The starting design is an antibody Fv set against a sterol-binding protein from Pseudonocardiaceae.

Target: MLGEAGAGVHLNTLSTDSLVRLVSRASKDQLKSIADDDILRPFFLDEIFRRMSQQLIQEKVRDVSVVVSWRFTNGDGEDGYDRYQTLIEDGDFTAAKDLDRIPDTTVTVSVYDFILMATGNAAFASMFVTGKVKIKGDYSVAAMLTSYFDIPKPVA

Starting design: VH: QVQLQESGGGLVQPRGSLKLSCAASGFTLSDSGMNWVRQAPGKGLEWVARIIKKANNSATYYADSVRDRFTISRDDSQSMLYLQMNNLKTEDTGIYYCVRKDVYSGLYYWGQGTTLTVSS VL: DIQLTQSPSSLAVSAGEKVTMNCKSSQNGLSERDLKRRLAWYRQKPGQSPKLLIYWASTRASGVPDRFTGSGSGTDFTLTISSVQAEDLAVYYCKQTSLRSTFGGGTKLEIK

Computed backbone of the complex, before any changes:
Amino acid sequence: MLGEAGAGVHLNTLSTDSLVRLVSRASKDQLKSIADDDILRPFFLDEIFRRMSQQLIQEKVRDVSVVVSWRFTNGDGEDGYDRYQTLIEDGDFTAAKDLDRIPDTTVTVSVYDFILMATGNAAFASMFVTGKVKIKGDYSVAAMLTSYFDIPKPVA
Amino acid sequence: QVQLQESGGGLVQPRGSLKLSCAASGFTLSDSGMNWVRQAPGKGLEWVARIIKKANNSATYYADSVRDRFTISRDDSQSMLYLQMNNLKTEDTGIYYCVRKDVYSGLYYWGQGTTLTVSS
Amino acid sequence: DIQLTQSPSSLAVSAGEKVTMNCKSSQNGLSERDLKRRLAWYRQKPGQSPKLLIYWASTRASGVPDRFTGSGSGTDFTLTISSVQAEDLAVYYCKQTSLRSTFGGGTKLEIK
């Protein structure tokens, strides 16, 4: 696995199944190294959100309007968080760092745990119960969030 | 500096077909949610169709009154939005507006409109 | 689906008078802040396309005169024109930014 090859990184050319297998086979130390790397971390986050937009289940989100603020721990932002917003709005999904919408819910999670959840390598419910995911705001929005996406499941 | 310019309206007989066009500039069309909204003479505004950004497979949505008769599409290389209208009815008569959704403000930006008349 | 009910359907006033028109949203499950961020007002002069006046319930769009004021409380929103001018002859629409909301039915403003 070439998670440290920032220049010429080919993550955006991998199929979703290949990315899921890459994450499922990576050691905890390798995934944490990615999460702590100032170059690789934002690249992985951007790729995950890009793939989430392709996994949106159109019929479930036709009438949904949801704004989620994400606070990723171990970020390099002003207060130690990497911040994103995701919008499900008008049958569409948008994820960006420069959105300034009023959120329905705020999710705080480590980049490592987010990578596991977003690639189907950890269950959201388990992360929530063990306190690895913190929710501020509308819990029903957070509980329903994963149901809007066709999240891949690992085969290994 | 966003500009939307509709064209292709005209007079059509019932059960006829017509294709509307909207030239877009000042933004990347493939990154935007785009809509058609119509207004019958002396009536209010009615949403007709939407196509979402290319990253989400350009999914389409339709009002019930036009489902299976109208098709929204776009040509990203030419920055053109289209509305193919088939099996036209007299109640389809009106001004058709091309409308951009700006995801950052949540607001819609409107073109000038093109007129469709469906009359025997 | 979000329903928007506008009132009155029409009104006529003399130039210089104050006008208030209303828009009521059926969106009951959202906070007042969330409803405000989704509400806009448009003016459509005869023969023209709709033009944005107010967004986020109370923010004037660029180039809109100070006489136009938007406000809201709960699910009820208002557009006020403090001193109506002849050029304000139009139909005024409210709109939520939801996917399939219809526009409000409109309020037609006439000058006596």

Numbering is sequential along each chain, and binder residues are marked heavy or light. Every structure and binding effect described here is predicted by computation, not measured.

The Fv straddles an acidic turn in the target, E89 to D92. Heavy K101 pairs with target E89 and D90, and heavy K53 with target D92. The tip of CDR-H3 reaches target D98 and L99, while the light chain covers target R62, S65 and D104. Each mutant is built on the template, the best design so far.

## Heavy G106A + light R37Y

Heavy G106, in CDR-H3, grazes target R101. Light R37, in CDR-L1, forms a salt bridge with target D104 and hydrogen-bonds to the backbone of target I102. Against the template, the mutant's predicted binding is judged far worse, and no reliable pose emerges. The lost charge pair or the added methyl could be responsible.

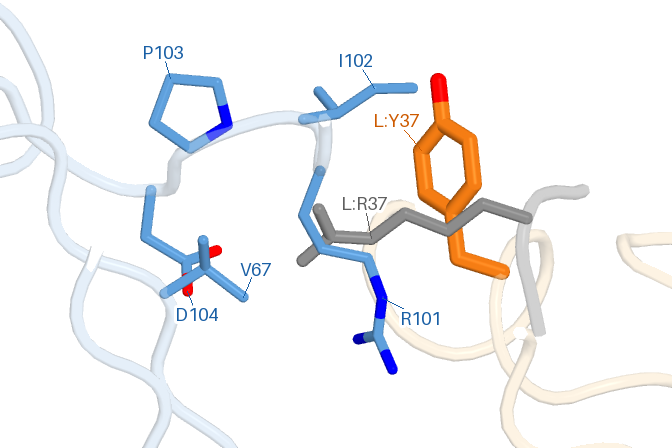
Light R37Y laid onto the earlier pose near target V67, R101, I102, P103 and D104, with the old side chain gray, the new one orange and target residues blue. Throughout, dashed lines are the polar contacts of just the one model drawn; some don't hold up in repeat predictions, and the text doesn't count them.

## Heavy I52Q + light R38T

Heavy I52, in CDR-H2, rests against target G91 and D92, and light R38 hydrogen-bonds to target S65. With both changes, the complex is predicted to form more readily, and this mutant becomes the template.

Heavy Q52 hydrogen-bonds to the backbone of target G91, while light T38 only brushes the target. Heavy R50 gains a salt bridge to target D92, and heavy Y108 a hydrogen bond to target D90. An amide plausibly suits this polar turn better than a hydrocarbon, though neither change can be credited alone.

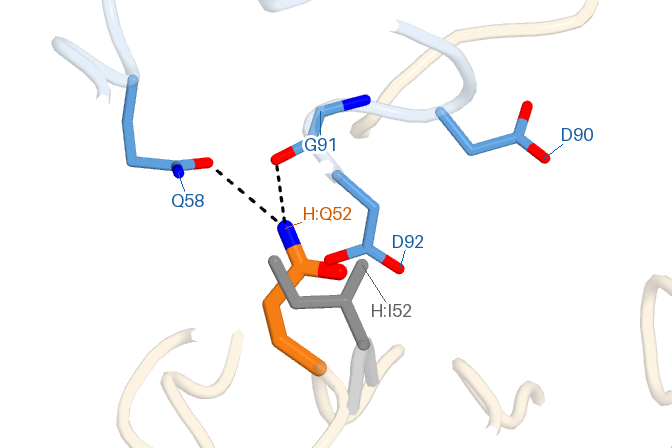
Heavy I52Q beside target Q58, D90, G91 and D92.

## Heavy V103W

Heavy V103, in CDR-H3, lies against target T94 and bonds through its backbone to target R101. In predicted binding, the advantage goes to the template. Tryptophan keeps both contacts and reaches target A96, but neighboring heavy Y104 loses its hold on target D98. The bulky ring probably shifts the loop tip.

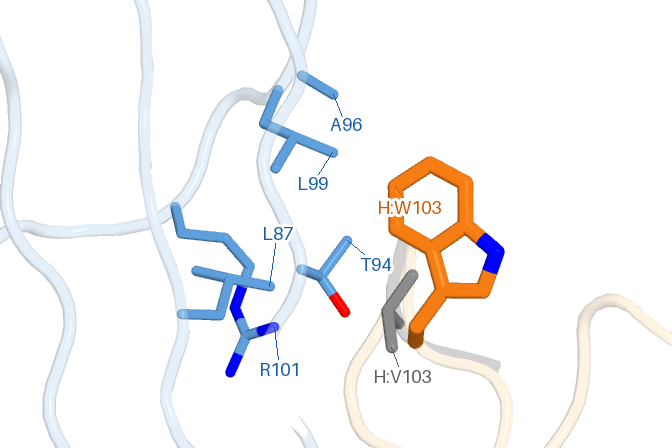
Heavy V103W among target L87, T94, A96, L99 and R101.

## Heavy Y104G + light S98T

Heavy Y104 hydrogen-bonds to target D98 and leans on target L99. Light S98, in CDR-L3, hydrogen-bonds to target D63. Together the changes are expected to worsen binding greatly, and no dependable pose is found. Glycine removes the ring and may loosen the loop, but threonine's extra methyl could also contribute.

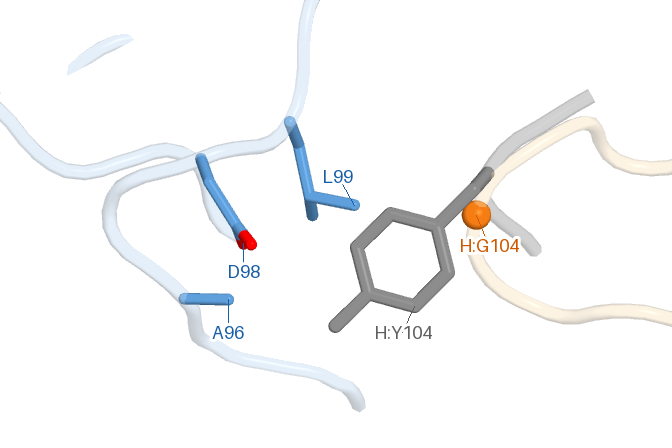
Heavy Y104G near target A96, D98 and L99.

## Heavy G33R

Heavy G33, in CDR-H1, has no lasting contact with the target. Modelling says arginine weakens the interface severely, leaving the pose uncertain. Although acidic target residues lie nearby, there may be no room for so long a side chain.

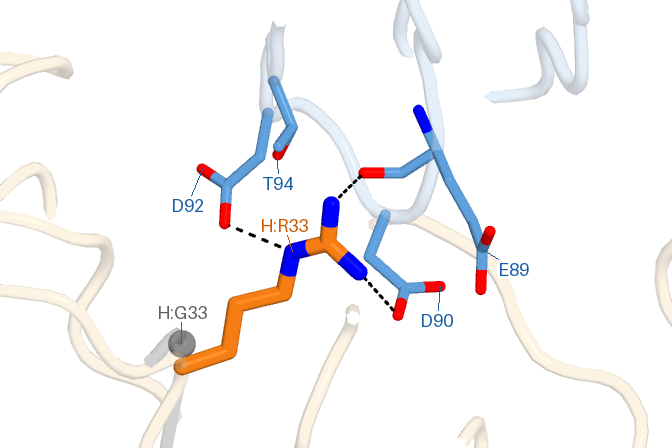
Heavy G33R with target E89, D90, D92 and T94.

## Heavy G106V

This change alone replaces the glycine that skims target R101. Binding is expected to fall far below the template's, with no settled pose. Together with the earlier alanine mutant, this suggests that CDR-H3 needs glycine's small size or backbone freedom here.

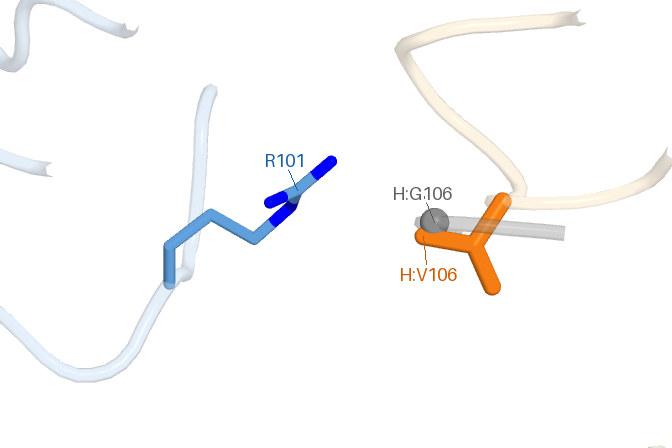
Heavy G106V beside target R101.

## Light S98I

Light S98 sits against target D63 and hydrogen-bonds to it. Compared with the template, the mutant's computed binding is far worse. No trustworthy pose is available to explain why, but a side chain that branches next to the backbone may fit this loop poorly.

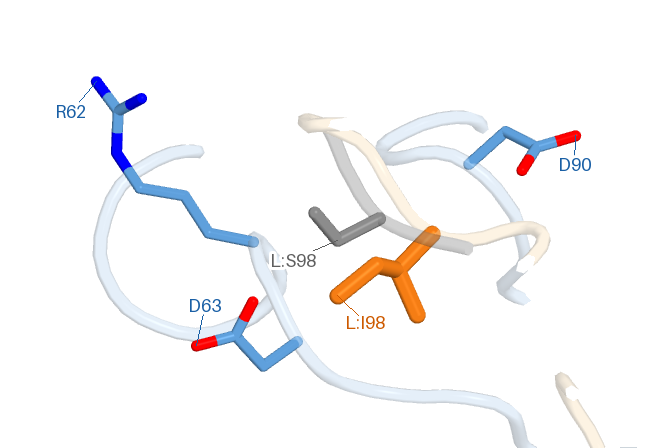
Light S98I near target R62, D63 and D90.

## Light D34Q

Light D34, in CDR-L1, makes only glancing contact with target D63, V64 and S65. Upon this change, the complex is predicted to form far more readily, and the mutant becomes the template.

Glutamine hydrogen-bonds to target D104 and the backbone of target S65. Light R33 gives up its bonds to those residues, while light R37 gains contacts with target S65 and V67. The likely reason is that a neutral hydrogen-bond donor can engage an acidic patch that repels aspartate.

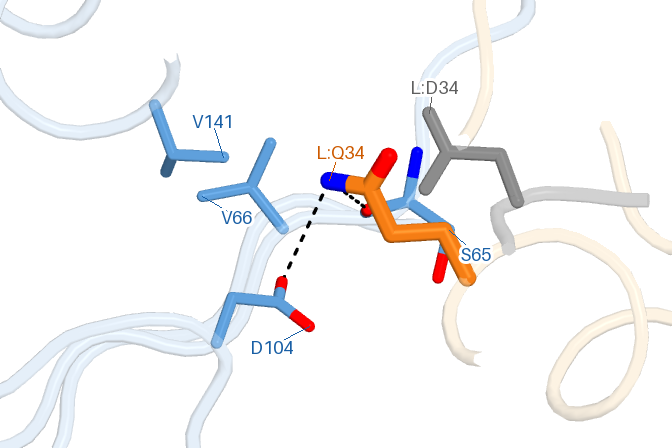
Light D34Q, with the old binder laid onto the new pose, near target S65, V66, D104 and V141.

## Heavy Y104I + light Q27V

Heavy Y104 spans target D98 and L99, while light Q27 just reaches target D63. Predicted binding favors the template. Isoleucine retains target L99 but loses D98, and light V27 makes no stable contact. The missing ring is the likelier cause, although the two changes are not separated.

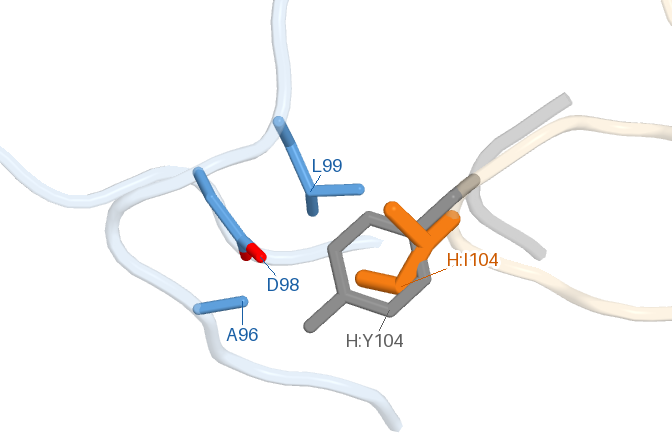
Heavy Y104I near target A96, D98 and L99.

## Heavy Y104V + light L30K

The same tyrosine is replaced along with light L30, which brushes target D63 to S65. This pair is expected to worsen binding sharply. Valine scarcely reaches target L99 and R101, and light K30 meets target D63 without forming a salt bridge. Reduced packing at the CDR-H3 tip may explain the loss, though lysine could share the blame.

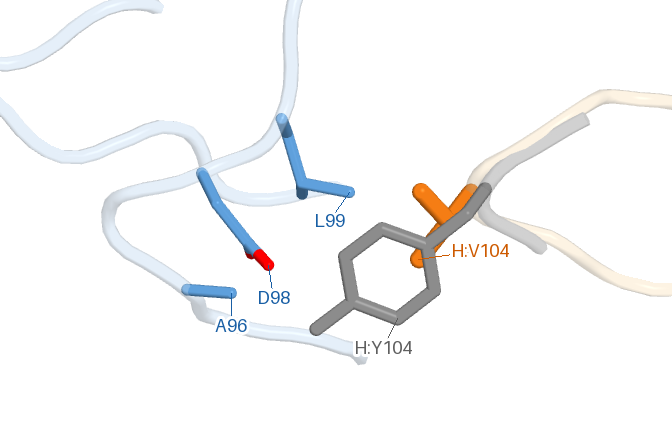
Heavy Y104V near target A96, D98 and L99.

## Light L99Y

Light L99, in CDR-L3, nestles against target R62, D90 and G91, with a backbone-to-backbone hydrogen bond to R62. Modelling says tyrosine leaves the interface about as strong, so the template stays. The backbone bond survives and another hydrogen bond to target R62 appears, but salt bridges from heavy R50 and light D1 disappear. Gains and losses seem to cancel.

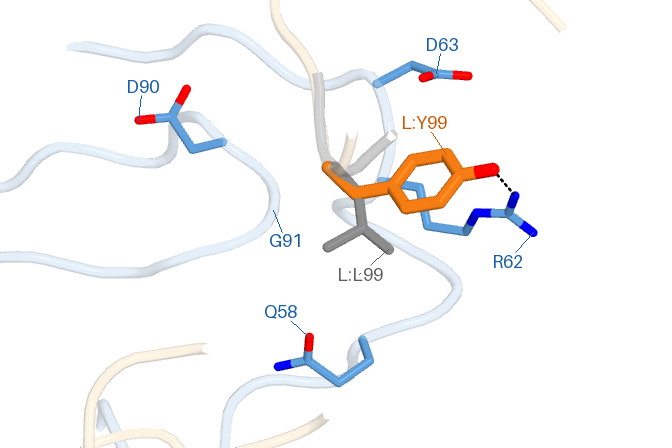
Light L99Y among target Q58, R62, D63, D90 and G91.

## Light R33L + light S98L

Light R33 touches target I102, and light S98 touches target D63. Binding is expected to stay about level with the template, which is retained.

Both leucines preserve those contacts, and light L98 adds a backbone bond to target D90, while a few contacts lapse elsewhere. Leucine branches farther from the backbone than isoleucine or threonine, which may explain its tolerance at light 98. However, the template and the accompanying change also differ.

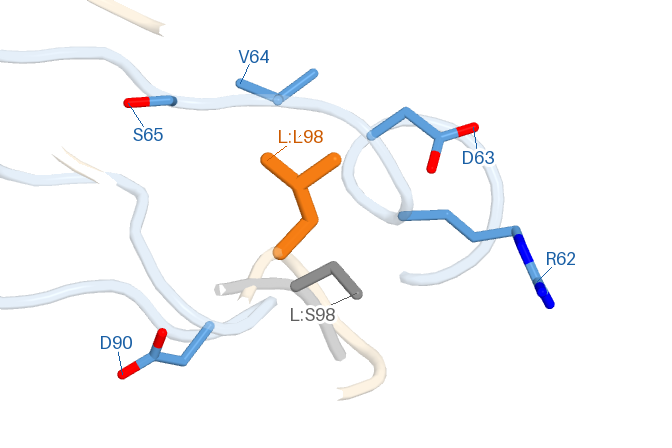
Light S98L beside target R62, D63, V64, S65 and D90.

## Heavy N56K

Heavy N56, in CDR-H2, lies against target D92 and hydrogen-bonds to it. The mutant's predicted binding is judged far worse than the template's. Lysine bonds to the backbone of target S53 instead of pairing with D92, and heavy Q52 loses its packing on that aspartate. The long, charged side chain probably disturbs the fit around the turn.

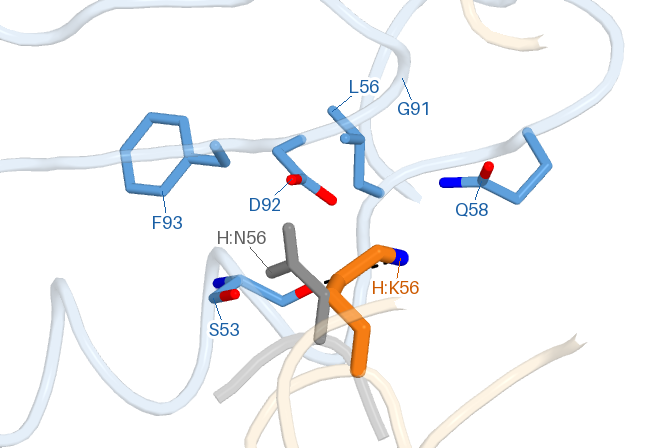
Heavy N56K among target S53, L56, Q58, G91, D92 and F93.

## Heavy N56G

Here the side chain bonded to target D92 is removed altogether. The complex is predicted to form about as readily, and the template stands. Glycine hardly contacts target D92, so the hydrogen bond appears dispensable. Lysine's penalty therefore more likely comes from its bulk or charge.

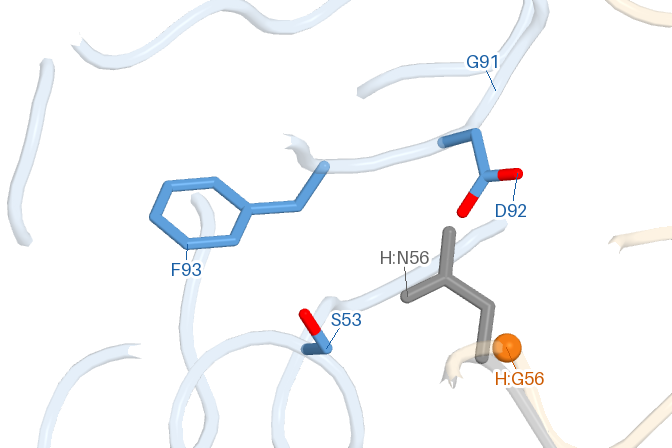
Heavy N56G near target S53, G91, D92 and F93.

## The resulting design

The best design carries heavy I52Q + light R38T + light D34Q. It is predicted to bind far better than the start, with a confidently modelled interface.

Final design: VH: QVQLQESGGGLVQPRGSLKLSCAASGFTLSDSGMNWVRQAPGKGLEWVARIQKKANNSATYYADSVRDRFTISRDDSQSMLYLQMNNLKTEDTGIYYCVRKDVYSGLYYWGQGTTLTVSS VL: DIQLTQSPSSLAVSAGEKVTMNCKSSQNGLSERQLKRTLAWYRQKPGQSPKLLIYWASTRASGVPDRFTGSGSGTDFTLTISSVQAEDLAVYYCKQTSLRSTFGGGTKLEIK

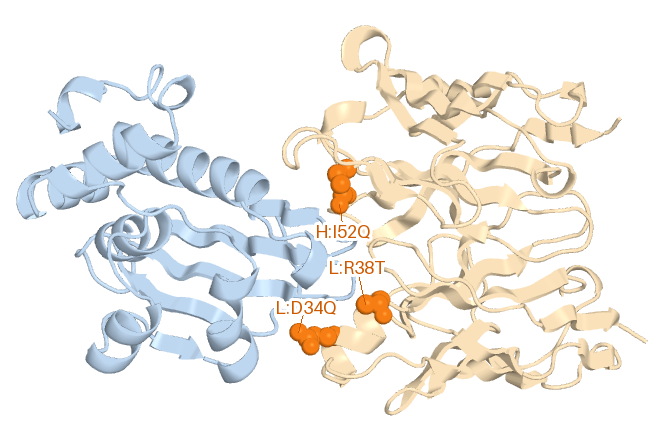
The final complex, with the target pale blue, the binder pale orange and side chains that differ from the start as orange spheres.

The predictions favor meeting this acidic surface with well-placed positive charges and neutral amides. Heavy R50 and K101 pair with the target's turn, and light R37 with target D104. Glutamine at light 34 gives the clearest single gain, and glutamine at heavy 52 is favored together with threonine at light 38. In CDR-H3, a compact valine at heavy 103 and tyrosine at heavy 104 suit target T94, D98 and L99. Light 99 accepts leucine or tyrosine, and heavy 56 asparagine or glycine.

The predictions disfavor an acid at light 34, bulk in place of heavy G33, G106 or V103, and probably branching near the backbone at light 98. Positive charge alone is not enough: arginine at heavy 33 and lysine at heavy 56 are both best avoided, despite the acidic residues nearby.